Changing side chains on a minibinder against an Oricola flavodoxin family protein

The target is a flavodoxin family protein from Oricola, possibly one domain of it. The site combines a helical face rich in aromatic residues with neighboring loops and several charged side chains. The binder has 64 residues in three helices. All structures and binding effects here come from computation, and none are lab measurements.

Target sequence: MPKCLVVYYSRTGHTEGVAKALADKLGADIDPIREPRKRRGFWEYWKSGREAFLGILPAIEPVSHDPADYDIVVLGSPVWASRPSTPMLAFLAAHKNELKAIACFVTLGGSGAQKTLQRMADAAGTPAFATFSATEGELRSGAWKDEFERFAGEIVRRA

Starting binder: SEEAELEAEIEEMMDEILERLQRMEDEGHPAADDIKRQLEGWLEMSLEELRALFQRVLREIDRQ

In silico complex, binder last:
Amino acid sequence: MPKCLVVYYSRTGHTEGVAKALADKLGADIDPIREPRKRRGFWEYWKSGREAFLGILPAIEPVSHDPADYDIVVLGSPVWASRPSTPMLAFLAAHKNELKAIACFVTLGGSGAQKTLQRMADAAGTPAFATFSATEGELRSGAWKDEFERFAGEIVRRA
Amino acid sequence: SEEAELEAEIEEMMDEILERLQRMEDEGHPAADDIKRQLEGWLEMSLEELRALFQRVLREIDRQ
């Protein structure tokens, strides 16, 4: 089995849930992207969201596993205003050209999955060999499961 | 492009909402908390949904 790492950012838990399910299915290592501790509250959320909308990359903590050691890195992010989350973009900027093969997934409340997936691959510097998206509604209903299995199968077959 | 124009429009509204809502809160305006609740989760909306939300919020602020 090729060495596989799942790297994700999650604010509300939706992306985390998919990332953990995928890592369990693949037997992959998994790392959350973490930001330094921030105060909570409406104004901190607004400031962080405005910075994200403007494309200002936050500081992030190093992940526990070095992505350069992996044959496959799977990238998971929520969709923020039709873009990847800025913590995911910060991770990709720090590791650009270190990723051998990538697969990408996003979770979202509305639309913008395809643009976001393309932007993730562009930021990583390599095309994704497999992609997946699930809306919050699909996650609640379970309608995401068939596409999730297809996505996981594509990763297994790459190996 | 249309996306770039939409993003610019949203940014202008975002900055206006920030200024006006912060002033309302500093003054203890009773509508401030309800407006804040309407804005929860805005970053996770599509660009079109976000424009609609910000337009609606600015109209509400104007009525105050």

The target's helical face presents F42, W43, Y45, W46, R50, F53 and L54, with W80 and A81 in an adjacent loop. Each trial makes one change to the baseline, meaning the best design so far.

L43K is predicted to be a large loss for binding. The binder's L43, in the loop between helices 2 and 3, rests against target G49, A52 and W80. Lysine keeps the backbone hydrogen bond to target A81 and touches Y45, but leaves A52 and brings a positive charge near R11. Charge repulsion in a spot suited to a nonpolar group probably explains the drop. Leucine stays.

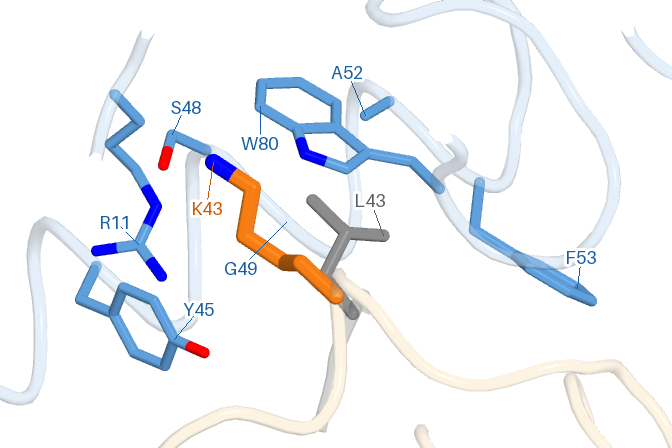
L43K near target R11, Y45, A52 and W80, with the old side chain gray, the new one orange and target residues blue. The close-ups each come from a single predicted structure, whose polar contacts are dashed; the text follows the consensus of the predictions, so the two can differ.

With L39M, predicted binding holds steady. Both side chains lie against target F42 and W46 from helix 2, so methionine seems an adequate hydrophobic substitute, although binder G41 loses its backbone hydrogen bond to target Y45 and binder W42 loses touch with target R50. The baseline keeps leucine.

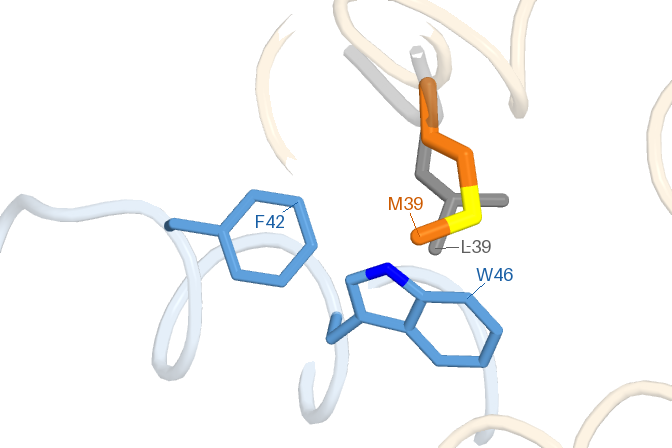
L39M beside target F42 and W46.

The Q22M variant's affinity for the target is estimated to be lower than the baseline's. Glutamine and methionine both lean on target W43 from helix 1, so the contacts don't explain the difference. The change is dropped.

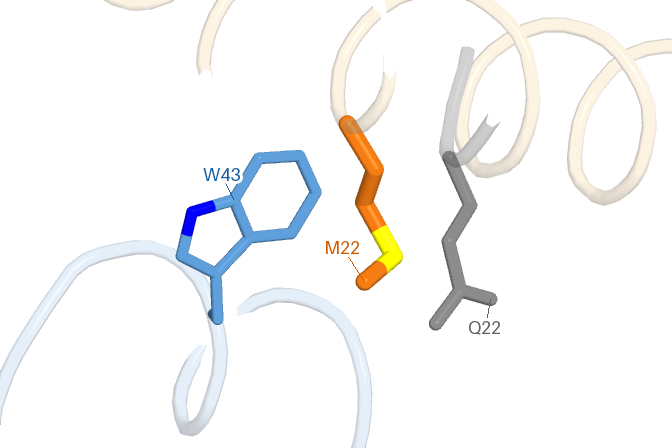
Q22M next to target W43.

With L18Q, the binder is predicted to rank above the baseline. Leucine in helix 1 touches target W43 and W46. Glutamine gives up W43, but stays against W46 and hydrogen-bonds to it. Tryptophan has a polar NH as well as a greasy ring, and an amide can make use of both, which plausibly accounts for the gain. L18Q joins the baseline.

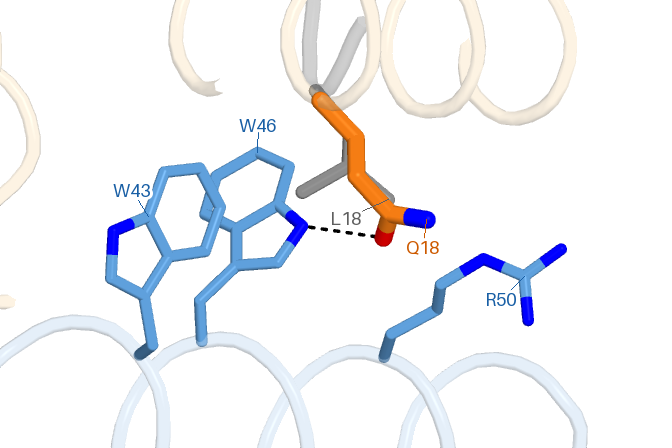
L18Q with target W43, W46 and R50.

Put simply, L21G is expected to make this binder stick less tightly. Leucine in helix 1 covers target F42 and W43, whereas glycine only grazes W43. Other binder residues pick up contacts, but binder Q18's hydrogen bond to target W46 is among several that disappear. Lost hydrophobic bulk is the likely cause, perhaps along with glycine's tendency to loosen helices. L21 is retained.

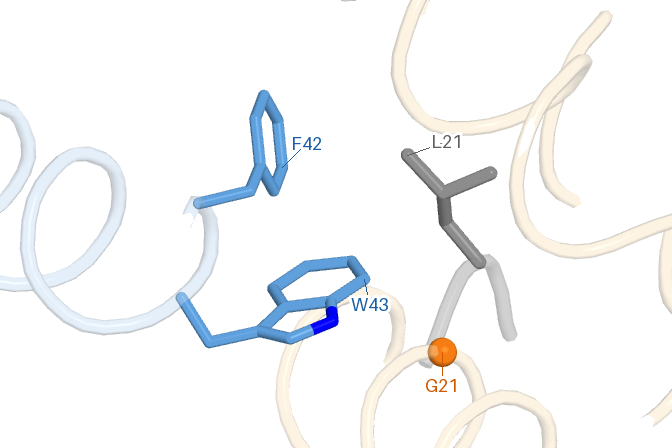
L21G facing target F42 and W43.

L50K is a predicted loss for binding. Lysine still reaches target F53 from helix 3, as leucine does, but binder W42 no longer touches that ring. A charged group may disturb the nonpolar cluster there, and the baseline keeps L50.

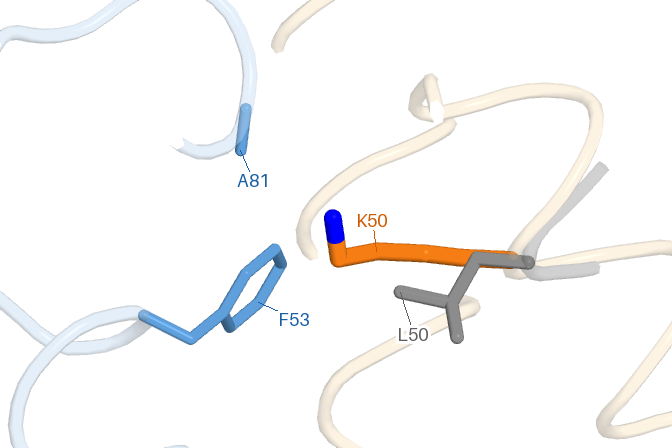
L50K near target F53 and A81.

With R63A, modelled binding is essentially unchanged. Neither side chain makes a lasting target contact from the end of helix 3, which fits the result. The change isn't carried forward.

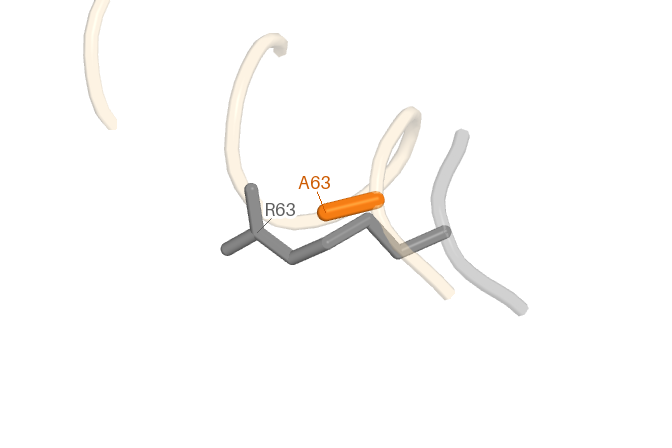
R63A, with no target residue close enough to draw.

The E7A variant's estimated affinity is close to that of the baseline. Glutamate in helix 1 touches target F53 and forms a salt bridge with R83, while alanine keeps only the F53 contact. The bridge apparently adds little, perhaps because pairing the charges barely repays stripping water from them. E7 remains for this round.

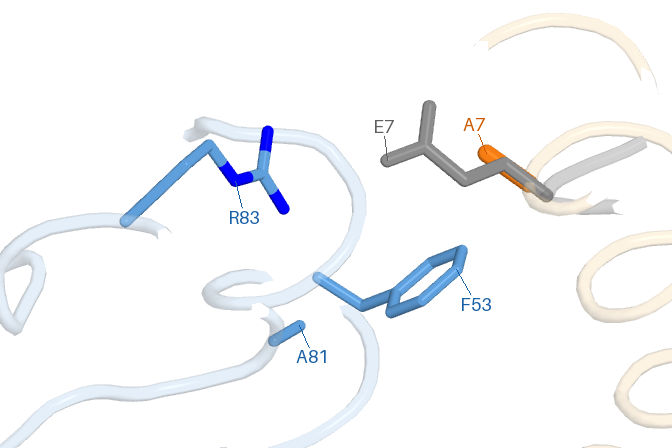
E7A with target F53, A81 and R83.

With Q22V, the binder is expected to rank alongside the baseline. Valine touches target W43 just as glutamine does, though binder W42 slips off target F53. Since valine is tolerated, methionine's poorer showing can't be put down simply to losing the amide. Q22 stays.

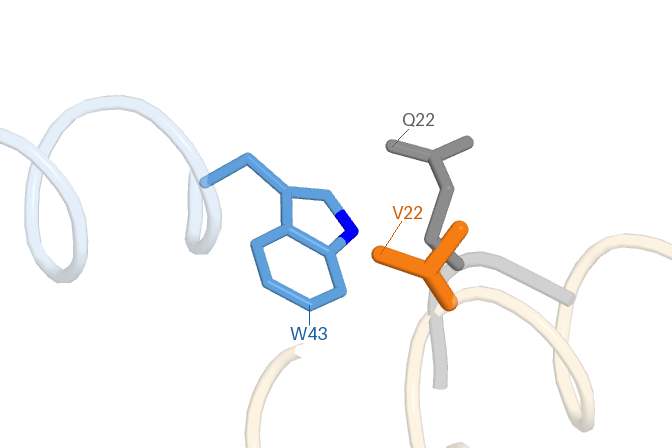
Q22V against target W43.

In short, L43M is predicted to loosen the binder's hold. Methionine keeps target W80, touches Y45, S48 and G49, and makes backbone hydrogen bonds to Y45 and A81, but lacks leucine's contact with A52. Binder W42 also loses target R50 and F53, and binder L47 loses target A81. Both replacements tried here are unbranched and miss A52, suggesting that leucine's shape matters as well as its lack of charge. It is kept.

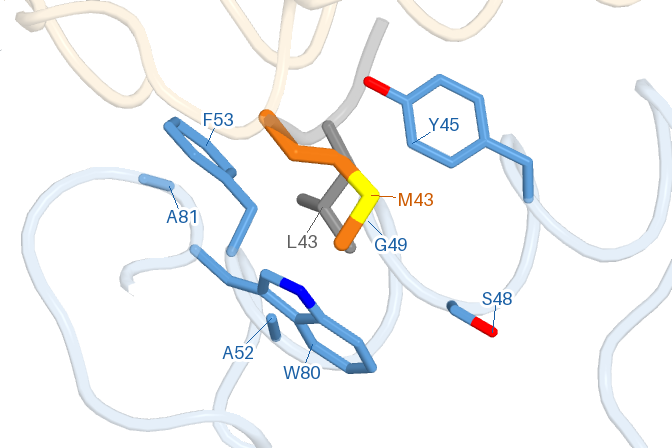
L43M among target Y45, S48, G49, A52 and W80.

E44N is computed to be a loss for binding. This loop glutamate sits near the like-charged target E136, yet neutral asparagine does no good: it merely brushes target V79 and G109, and binder L43 loses target A52. The starting model pairs E44 with target R11, so that attraction may outweigh the repulsion, although the bridge isn't evident in this comparison. E44 stays.

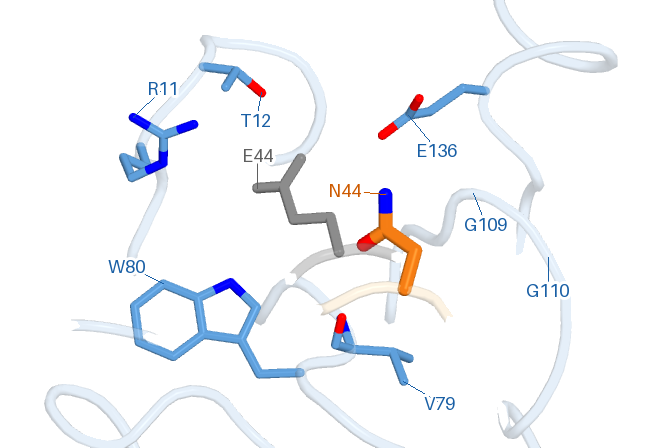
E44N near target R11, V79, G109 and E136.

With E7R, predicted binding improves. Arginine gives up the salt bridge to target R83 and sits close to the positive charges of both R83 and R119. However, it keeps the F53 contact, lies against R83 and hydrogen-bonds to the backbone of target A81. Its reach and hydrogen-bond donors seem to be worth more than the charge penalty. The baseline now carries L18Q+E7R.

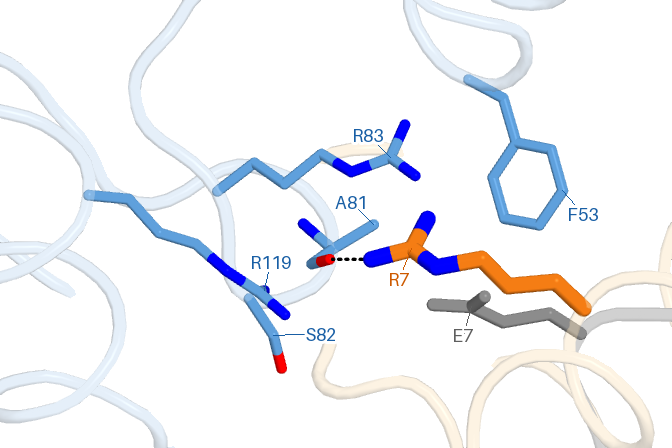
E7R with target F53, A81, R83 and R119.

The E40K variant's affinity is estimated to be about the same as the baseline's. Either side chain only skims target Y45 from the loop, so reversing the charge probably has little to act on. The change is set aside.

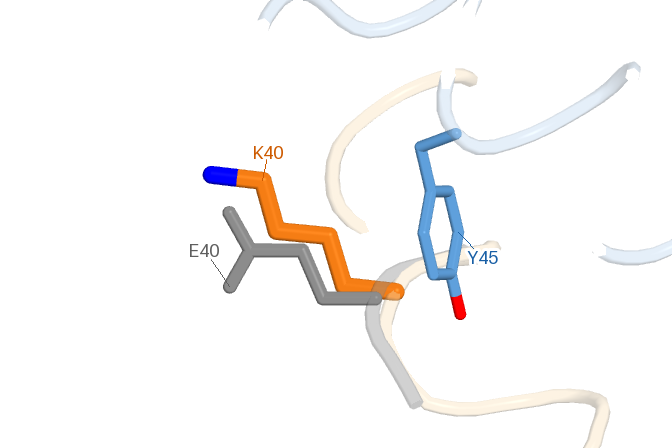
E40K beside target Y45.

With E25D, the binder ranks level with the baseline in predicted binding. The shorter aspartate in helix 1 keeps the hydrogen bond to target W43 but no longer rests against it, suggesting that this packing is dispensable. E25 is retained.

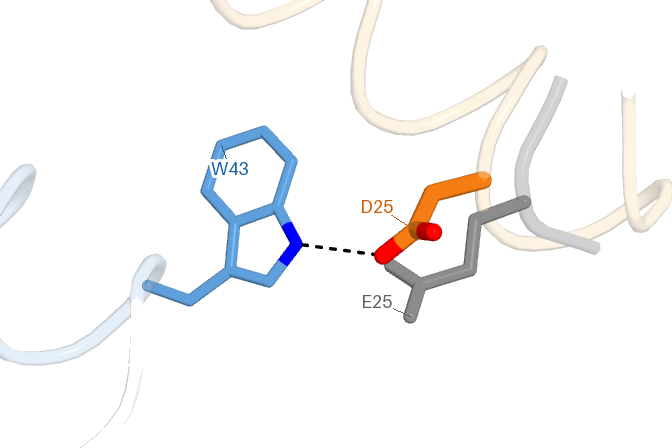
E25D next to target W43.

Put simply, D15W should leave the binder sticking just as before, according to the prediction. This helix 1 position trades a salt bridge with target R50 for tryptophan packing against it, and binder Q18 gains a hydrogen bond to the same arginine. The exchange may roughly cancel out, and D15 stays.

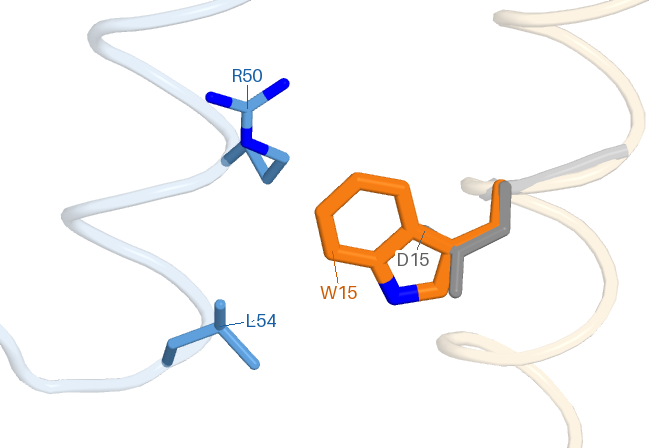
D15W near target R50 and L54.

R7D is a loss for predicted binding. Aspartate touches target F53 and restores a salt bridge with R83, but can't supply arginine's hydrogen bond to the A81 backbone. Binder W42 and L43 also lose contact with target F53. As with alanine earlier, the result suggests that pairing with R83 counts for little. R7 is kept.

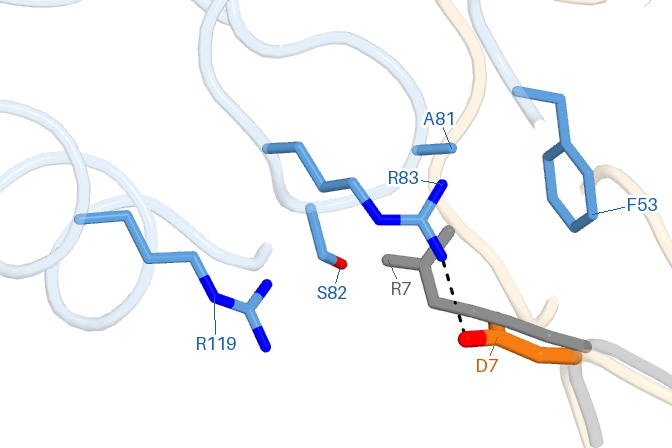
R7D with target F53, A81, R83 and R119.

With W42F, computed binding holds steady. The binder's loop tryptophan spans target Y45, W46, G49, R50 and F53. Phenylalanine no longer reaches R50 or F53, but keeps the rest and adds a backbone hydrogen bond to Y45. A smaller aromatic ring appears sufficient, though the baseline keeps W42.

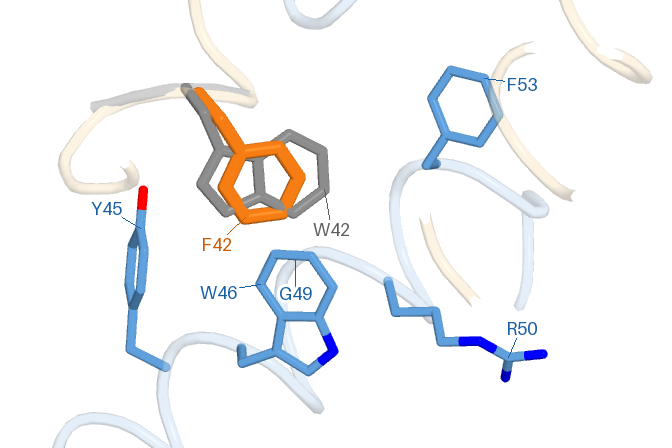
W42F among target Y45, W46, G49, R50 and F53.

The E3K variant's affinity is estimated to fall below the baseline's. Glutamate near the start of helix 1 forms salt bridges with target K115 and R119. Lysine replaces these with a like charge near K115, and binder L43 loses target F53. Turning attraction into repulsion is the probable cause, and E3 stays.

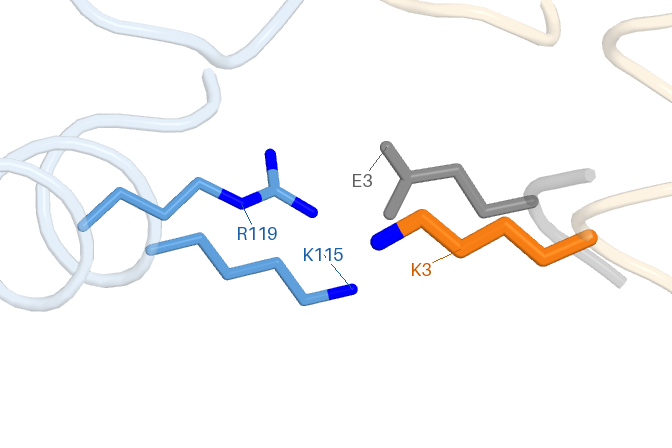
E3K facing target K115 and R119.

The best design overall is the starting binder with E7R+L18Q. It is predicted to bind far better than the start, and its interface is modelled with confidence.

Final binder: SEEAELRAEIEEMMDEIQERLQRMEDEGHPAADDIKRQLEGWLEMSLEELRALFQRVLREIDRQ

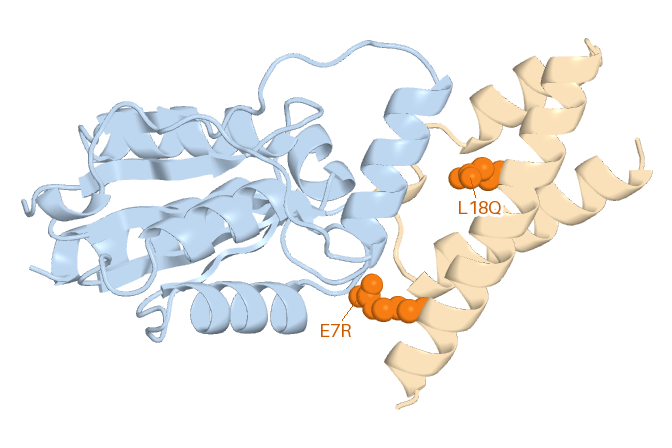
The final complex, with the target pale blue, the binder pale orange and the changed side chains R7 and Q18 as orange spheres.

The predictions favor a binder that covers this target's aromatic face with well-fitted nonpolar side chains. That means leucine at binder position 43 against target A52 and W80, at 21 against target F42 and W43, and at 50 against target F53. Binder position 39 accepts leucine or methionine, and 42 accepts tryptophan or phenylalanine. Binder I10, M14, I17, L47 and F54 add packing around target W46 and F53, but are untested.

Around that core, the models prefer long polar side chains with specific partners: glutamine at binder position 18 for target W46, and arginine at 7 for the target's A81 backbone. Glutamate is favored at binder position 3, facing target K115 and R119, and at 44, which pairs with target R11 in the final model. Binder positions 15, 25, 40 and 63 tolerate the substitutions tried, and 22 tolerates valine.

The predictions argue most strongly against lysine at binder position 43. They also disfavor lysine at 3 or 50, methionine at 22 or 43, glycine at 21, asparagine at 44, and aspartate in place of arginine at 7. Charge matching alone is an unreliable guide on this surface, so check what each side chain packs against and which hydrogen bonds it can reach.